Engineer: The target is a subunit of tubulin prefoldin from Kickxellaceae: MADDGGAAQQTISIEDLPLAQLQNIKSQLEAEINELTGAFTQIKQAQAAFRECKRCIDALTPESQDKTVMVPLSNSLYVPGKIANVDSVVVDIGTGYYVEKSKKDAGAYYDRKIDYVQDNAKRIQETVEKKQASYCGLLEVMQHKISQQQQQQQQQQQHRAGTTPAASAA

The starting nanobody is: QLQLVESGGGLVQAGGSLRLSCTASGSVGNMGWFRQGPGKEREFVAVIFLLFDSIYYVDSVKGRFTISRDNAKNTLYLQMNSLKSEDTAVYYCAANIFSGPSSFYWGKGTRVTVSS

This is the structural model for those sequences.
Amino acid sequence: MADDGGAAQQTISIEDLPLAQLQNIKSQLEAEINELTGAFTQIKQAQAAFRECKRCIDALTPESQDKTVMVPLSNSLYVPGKIANVDSVVVDIGTGYYVEKSKKDAGAYYDRKIDYVQDNAKRIQETVEKKQASYCGLLEVMQHKISQQQQQQQQQQQHRAGTTPAASAA
Amino acid sequence: QLQLVESGGGLVQAGGSLRLSCTASGSVGNMGWFRQGPGKEREFVAVIFLLFDSIYYVDSVKGRFTISRDNAKNTLYLQMNSLKSEDTAVYYCAANIFSGPSSFYWGKGTRVTVSS
Repeated sequence: MADDGGAAQQTISIEDLPLAQLQNIKSQLEAEINELTGAFTQIKQAQAAFRECKRCIDALTPESQDKTVMVPLSNSLYVPGKIANVDSVVVDIGTGYYVEKSKKDAGAYYDRKIDYVQDNAKRIQETVEKKQASYCGLLEVMQHKISQQQQQQQQQQQHRAGTTPAASAA
Repeated sequence: QLQLVESGGGLVQAGGSLRLSCTASGSVGNMGWFRQGPGKEREFVAVIFLLFDSIYYVDSVKGRFTISRDNAKNTLYLQMNSLKSEDTAVYYCAANIFSGPSSFYWGKGTRVTVSS
């Protein structure tokens, strides 16, 4: 049964949390940072591929018309071919669909994709940097809490006047 | 197996400076420095994150310590200026911070003693 009066006036400081809960938060931050770093890497790889496609489109000129290119049939076997039309390309737009676009329209398409992916990459970077800062702050809190617990244990043992013979013999 | 070798520790008077180095034997991710003072637990000092070269320091060393790294040499540095007696500790290099739940690699440590 949940209390309906979840009072907003009481703020629980991270310093008040038990070490076991802090360790769980630490592990969750580690996992989140790793996942976002992987996503960032994939996004940058996709952006590089879009830039290469844009570069290839820009390299098509009237002088490319009817030039011989080597077309791979496999990794080890090529046939000569010719560029029949330098004014258009066929773009893989995803999901198994291909669209013929003019050179201009294909360039604009890849420019939009590059910009879209850059915006996502920037958002991910900002999120990662915030989580990294939170992780380092959490480490500092945990270090202080561990030190406080050790001091309390030593004071309790001193007040009780030597209560653990086996540990004292070490 | 990844090995981390620290150097540069020693005895120095308060107000002095030391530069610590840590060379990794192979490819490493995020790197940082931790320290363990007498009778204390190992504590965070500074970290440099691989992906964006973000740097974070514990408050007690901000403005006095500088972390840096040379990726071509696989080497992490800690320049320690304006040293205080409370900086006396064994300093440990750590690698692969944030690479998983138990993936930290530690060096053997280098001792820094700051005398009054």

Analyst: All structures here are models, and all effects on binding are computed from them, not measured.

Engineer: What do the binder changes F49L and G100K do?

Analyst: The start has no reliable pose to show the old contacts. The pair is predicted to be deleterious, so the start remains the running best. The mutant cannot be placed confidently either, leaving the cause unclear.

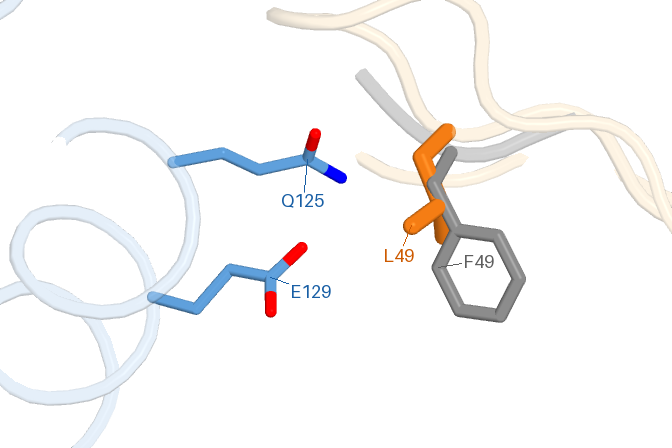
F49L near target Gln125 and Glu129, with the old binder overlaid on the new pose, the old side chain gray, the new one orange and target residues blue. These views use one predicted model apiece and draw its polar contacts as dashes; the text counts only contacts that most of the models share.

Engineer: And G100N with P101L, from the same unplaced start?

Analyst: Predicted binding is improved, making this the running best. A pose emerges in which Asn100 hydrogen-bonds to target Asn34 and Leu101 rests against target Glu30 and Ile33. Leucine may supply a hydrophobic anchor, though either change could be responsible.

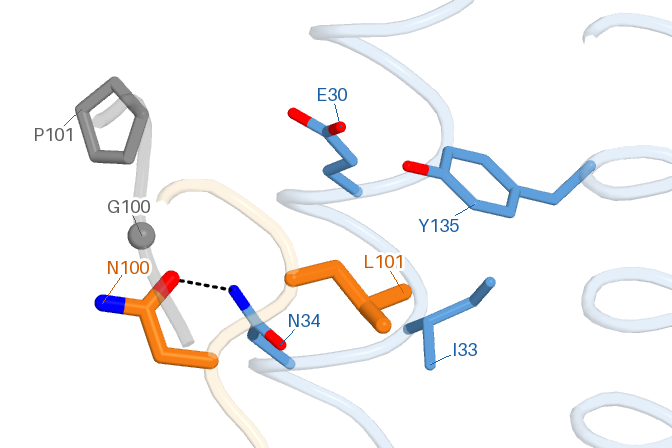
P101L and G100N near target Glu30, Ile33, Asn34 and Tyr135, with the old binder overlaid on the new pose.

Engineer: What about G29A and F98S, where neither old residue touches the target consistently?

Analyst: They are predicted to be beneficial, and both carry forward. The new residues also lack steady contacts, while binder Leu101 gains target Tyr135 and binder Ser54 loses a hydrogen bond to target Gln132. These shifts do not clearly explain the gain.

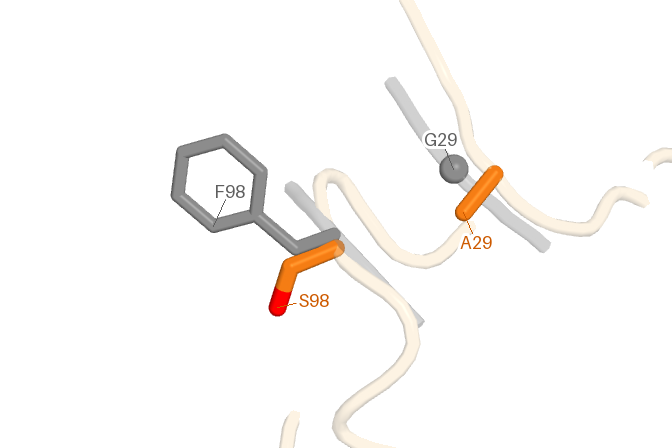
F98S and G29A, with no target residue close enough to draw.

Engineer: Binder Phe104 grazes target Tyr135. How does F104W fare?

Analyst: Predicted binding is improved, and Trp104 joins the running best. The larger ring still only brushes that tyrosine, so the contacts offer no clear reason.

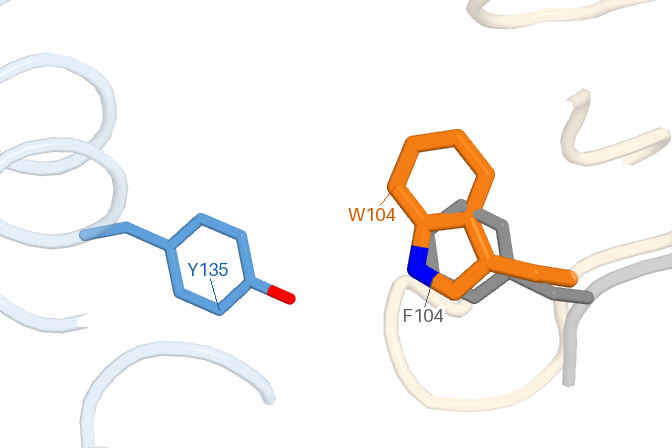
F104W beside target Tyr135.

Engineer: Binder Phe49 lies against target Gln132 and Cys136, and binder Leu51 against target Thr37 and Phe40. What of F49Y with L51Q?

Analyst: Predicted binding is greatly reduced. Tyr49 loses Cys136, Gln51 trades Thr37 for a hydrogen bond to target Thr41, and binder Phe44 loses its backbone hydrogen bond to target Gln143. Added polarity may disturb packing at either position.

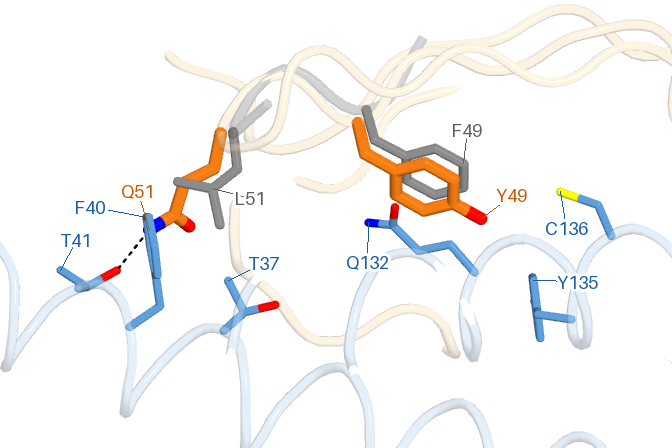
F49Y and L51Q near target Thr37, Phe40, Thr41, Gln132 and Cys136.

Engineer: Binder Phe52 meets target Phe40, Gln125 and Val128, while binder Leu101 meets target Glu30, Ile33 and Tyr135. What about F52Y with L101F?

Analyst: The pair is predicted to be strongly deleterious. No dependable pose remains, perhaps because one or both larger side chains crowd their sites.

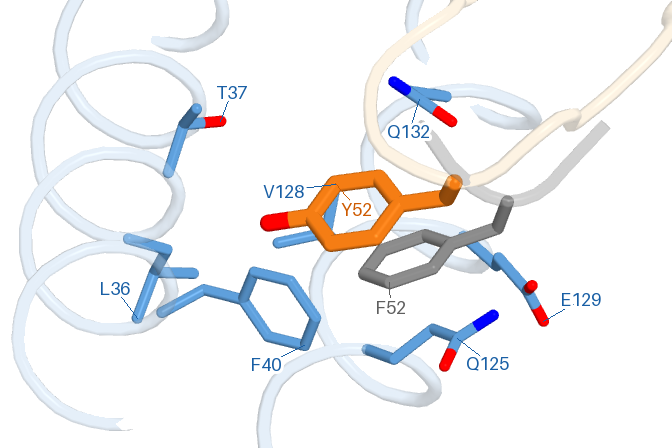
F52Y near target Phe40, Gln125 and Val128.

Engineer: And F52S alone, at that same Phe52 patch?

Analyst: Predicted binding is sharply reduced. Ser52 instead touches target Glu129 and hydrogen-bonds to target Gln132, while binder Ser99 loses its hydrogen bond to target Asn34. A small polar group probably cannot replace a ring covering hydrophobic surface.

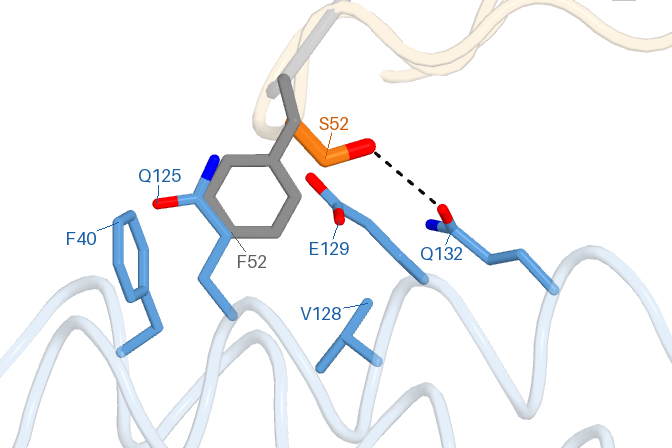
F52S near target Phe40, Gln125, Val128, Glu129 and Gln132.

Engineer: Binder Tyr56 hydrogen-bonds to the backbone of target Glu129 and lies along target Gln132, Ala133 and Cys136, sharing Phe49's patch. What do F49I and Y56F do?

Analyst: They are predicted to be highly deleterious, and the binder has no trustworthy placement. Losing the ring at 49 or the hydroxyl at 56 could matter, but this mutant cannot separate them.

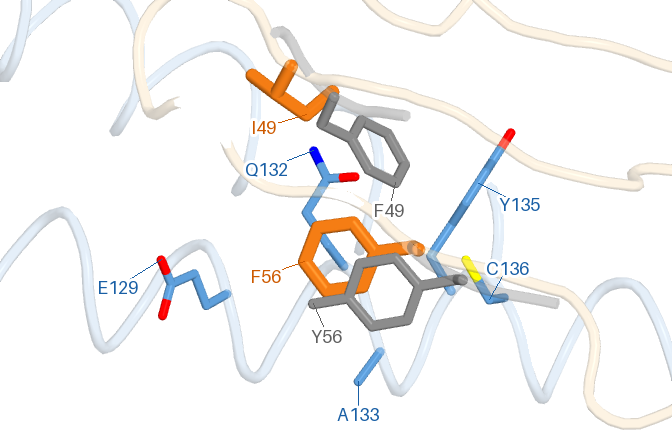
Y56F and F49I near target Glu129, Gln132, Ala133 and Cys136.

Engineer: What about F49M and L101M, whose old residues include target Cys136 and Ile33, respectively, among their partners?

Analyst: Predicted binding is much reduced. Met49 swaps Cys136 for target Val128, and Met101 keeps only target Tyr135. Flexible methionines may fit less snugly, despite new backbone hydrogen bonds at binder Phe52 and Ser54.

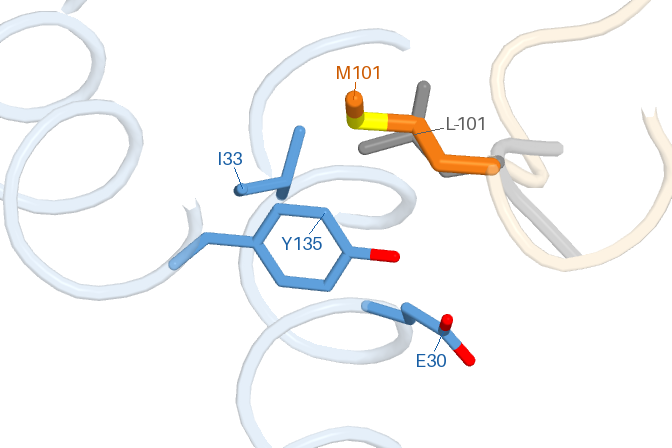
L101M near target Glu30, Ile33 and Tyr135.

Engineer: And F52Q with Y56P, replacing the rings against target Phe40 and Ala133?

Analyst: These are predicted to be strongly deleterious. Gln52 only skims target Glu129 and Gln132, and Pro56 retains just target Cys136. Lost aromatic packing is a likely cause. Binder Asp53 also gains a backbone hydrogen bond to Glu129, but brings like charges together.

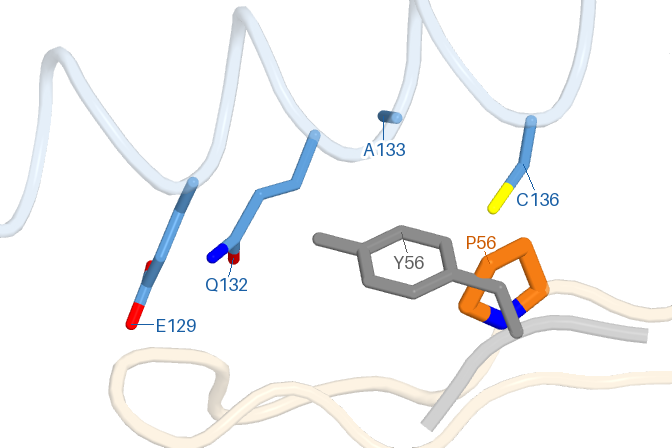
Y56P near target Glu129, Gln132, Ala133 and Cys136.

Engineer: Binder Ser99 touches target Asn34 and Thr37, hydrogen-bonding to the former. What does S99G do?

Analyst: Predicted binding is reduced. Gly99 makes no lasting contact, suggesting that a side chain helps fill this spot or steady the loop.

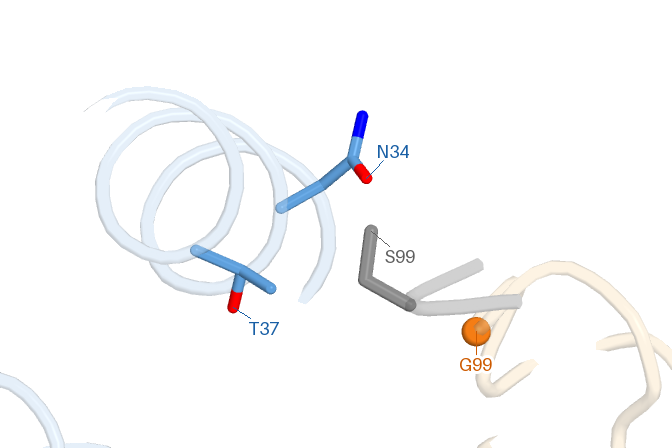
S99G near target Asn34 and Thr37.

Engineer: How about Y56L alone, where tyrosine spans target Glu129 to Cys136?

Analyst: Predicted binding is greatly reduced. Leu56 still touches target Gln132, Ala133 and Cys136, but the Glu129 hydrogen bond disappears, as does binder Phe44's to target Gln143. Leucine may be a poor substitute for a broad, flat ring against this helix.

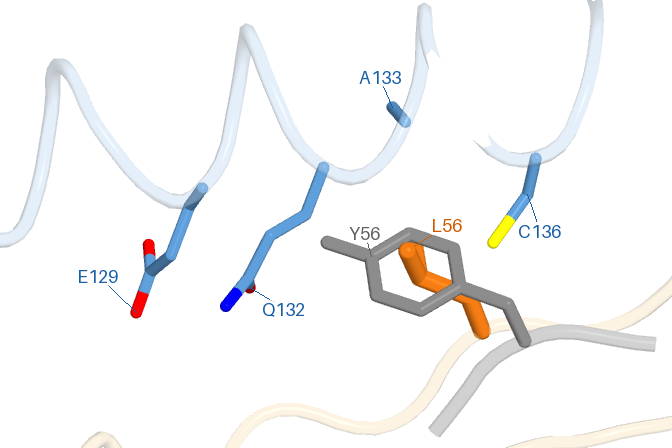
Y56L near target Glu129, Gln132, Ala133 and Cys136.

Engineer: And Y56W at that site, with S99E beside target Asn34 and Thr37?

Analyst: Together they are predicted to be about neutral, so the running best stays. Trp56 contacts target Ala133 and Cys136, and Glu99 keeps Thr37. Both old hydrogen bonds vanish, suggesting packing matters more, although one change could offset the other.

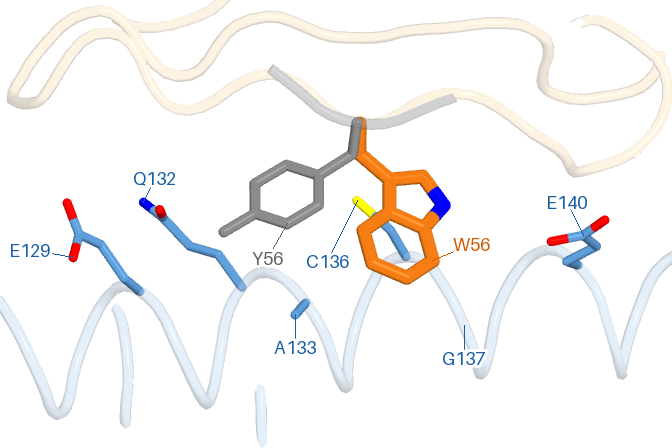
Y56W near target Glu129, Gln132, Ala133, Cys136 and Glu140.

Engineer: What does F49T alone do, replacing the ring against target Gln132 and Cys136?

Analyst: It is predicted to be severely deleterious. No convincing pose survives, probably because threonine is too short and polar to provide the same packing.

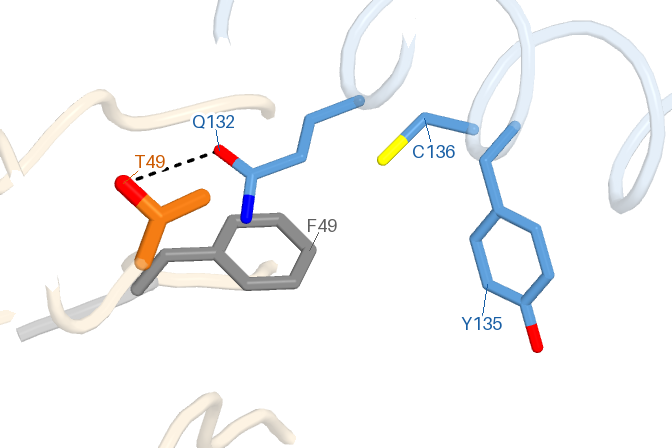
F49T near target Gln132, Tyr135 and Cys136.

Engineer: Binder Ser54 lightly touches target Glu129 and Gln132. What about S54L, with F52Y at the target's Phe40 patch?

Analyst: Predicted binding is greatly reduced, and the pose becomes uncertain. Both mutants containing Tyr52 behave this way, hinting that its hydroxyl suits the patch poorly, though neither isolates it.

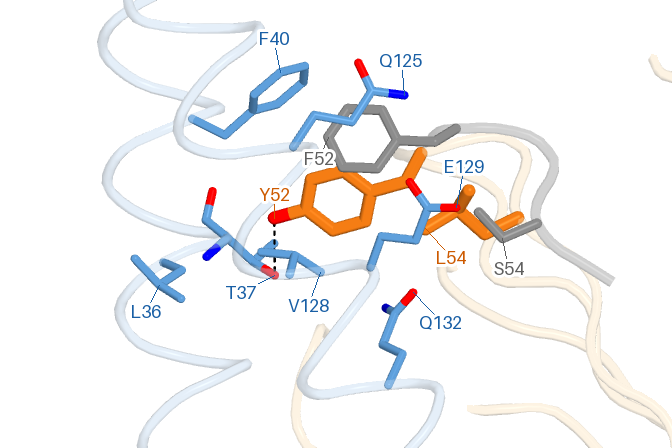
F52Y and S54L near target Phe40, Val128, Glu129 and Gln132.

Engineer: And F49S with S99H, where the old residues meet target Gln132 and Cys136, and target Asn34 and Thr37, respectively?

Analyst: The combination is predicted to be strongly deleterious. The binder cannot be placed reliably. As with F49T, losing the ring might suffice, so histidine's effect is unknown.

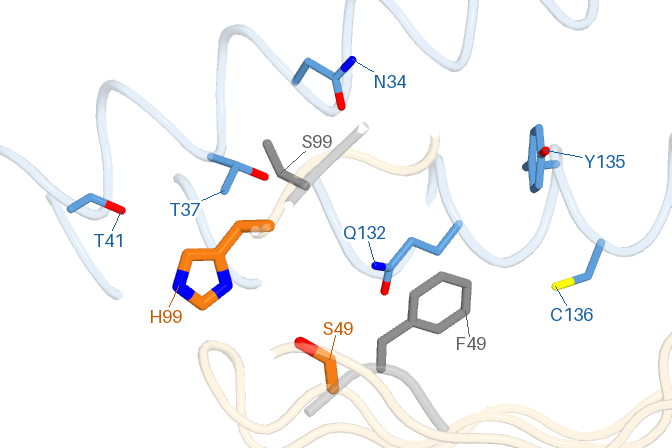
S99H and F49S near target Asn34, Thr37, Gln132 and Cys136.

Engineer: Binder Ile97 has no consistent partner, and binder Asn100 now only grazes target Asn34. What of I97T with N100G?

Analyst: Predicted binding is essentially unchanged, and neither is kept. Thr97 finds no steady partner, and Gly100 still brushes Asn34. Binder Ser99 loses its hydrogen bond to Asn34 while binder Leu101 gains a backbone one, which may compensate.

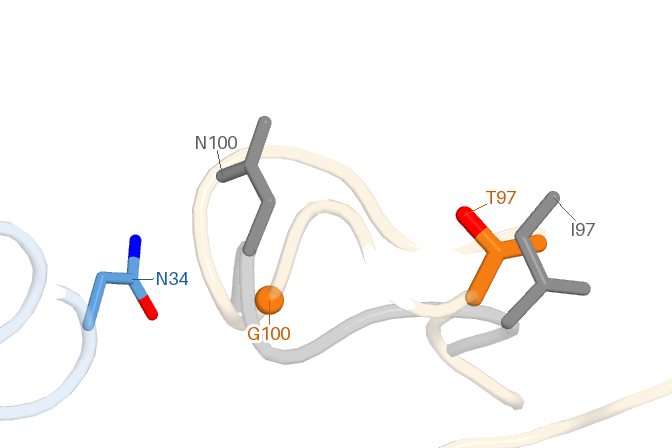
N100G and I97T, with target Asn34.

Engineer: Which design ranks highest overall?

Analyst: The mutant carrying G29A, F98S, G100N, P101L and F104W. Its predicted binding is greatly improved over the start, and its interface is modelled with moderate confidence. Its sequence is: QLQLVESGGGLVQAGGSLRLSCTASGSVANMGWFRQGPGKEREFVAVIFLLFDSIYYVDSVKGRFTISRDNAKNTLYLQMNSLKSEDTAVYYCAANISSNLSSWYWGKGTRVTVSS

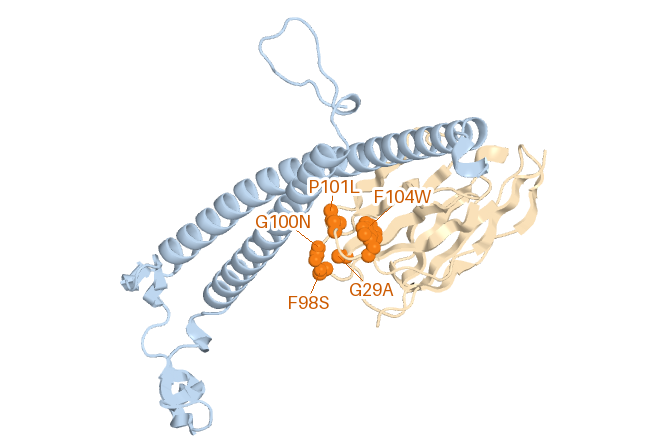
The whole final complex, with the target pale blue, the binder pale orange and side chains that differ from the start as orange spheres.

Engineer: What does this target want from a binder?

Analyst: The predictions favor aromatic rings against its helices: binder Phe49 on target Gln132 and Cys136, binder Phe52 on target Phe40, Gln125 and Val128, and binder Tyr56, or possibly tryptophan, on target Ala133 and Cys136.

They also favor a side chain at binder 99 that reaches target Thr37, and tryptophan at 104. Leucines at 51, by target Phe40, and 101, by target Ile33, appear suitable, though that evidence comes from paired changes. Binder Glu41, Glu43, Phe44, Val58 and Asp59 extend the modelled interface along target Cys136 to Gln150, but their preferences are untested.

The predictions argue against small polar residues at binder 49 or 52, leucine at 56, glycine at 99 and, less certainly, tyrosine at 49 or 52. They favor preserving ring packing over trading it for new hydrogen bonds.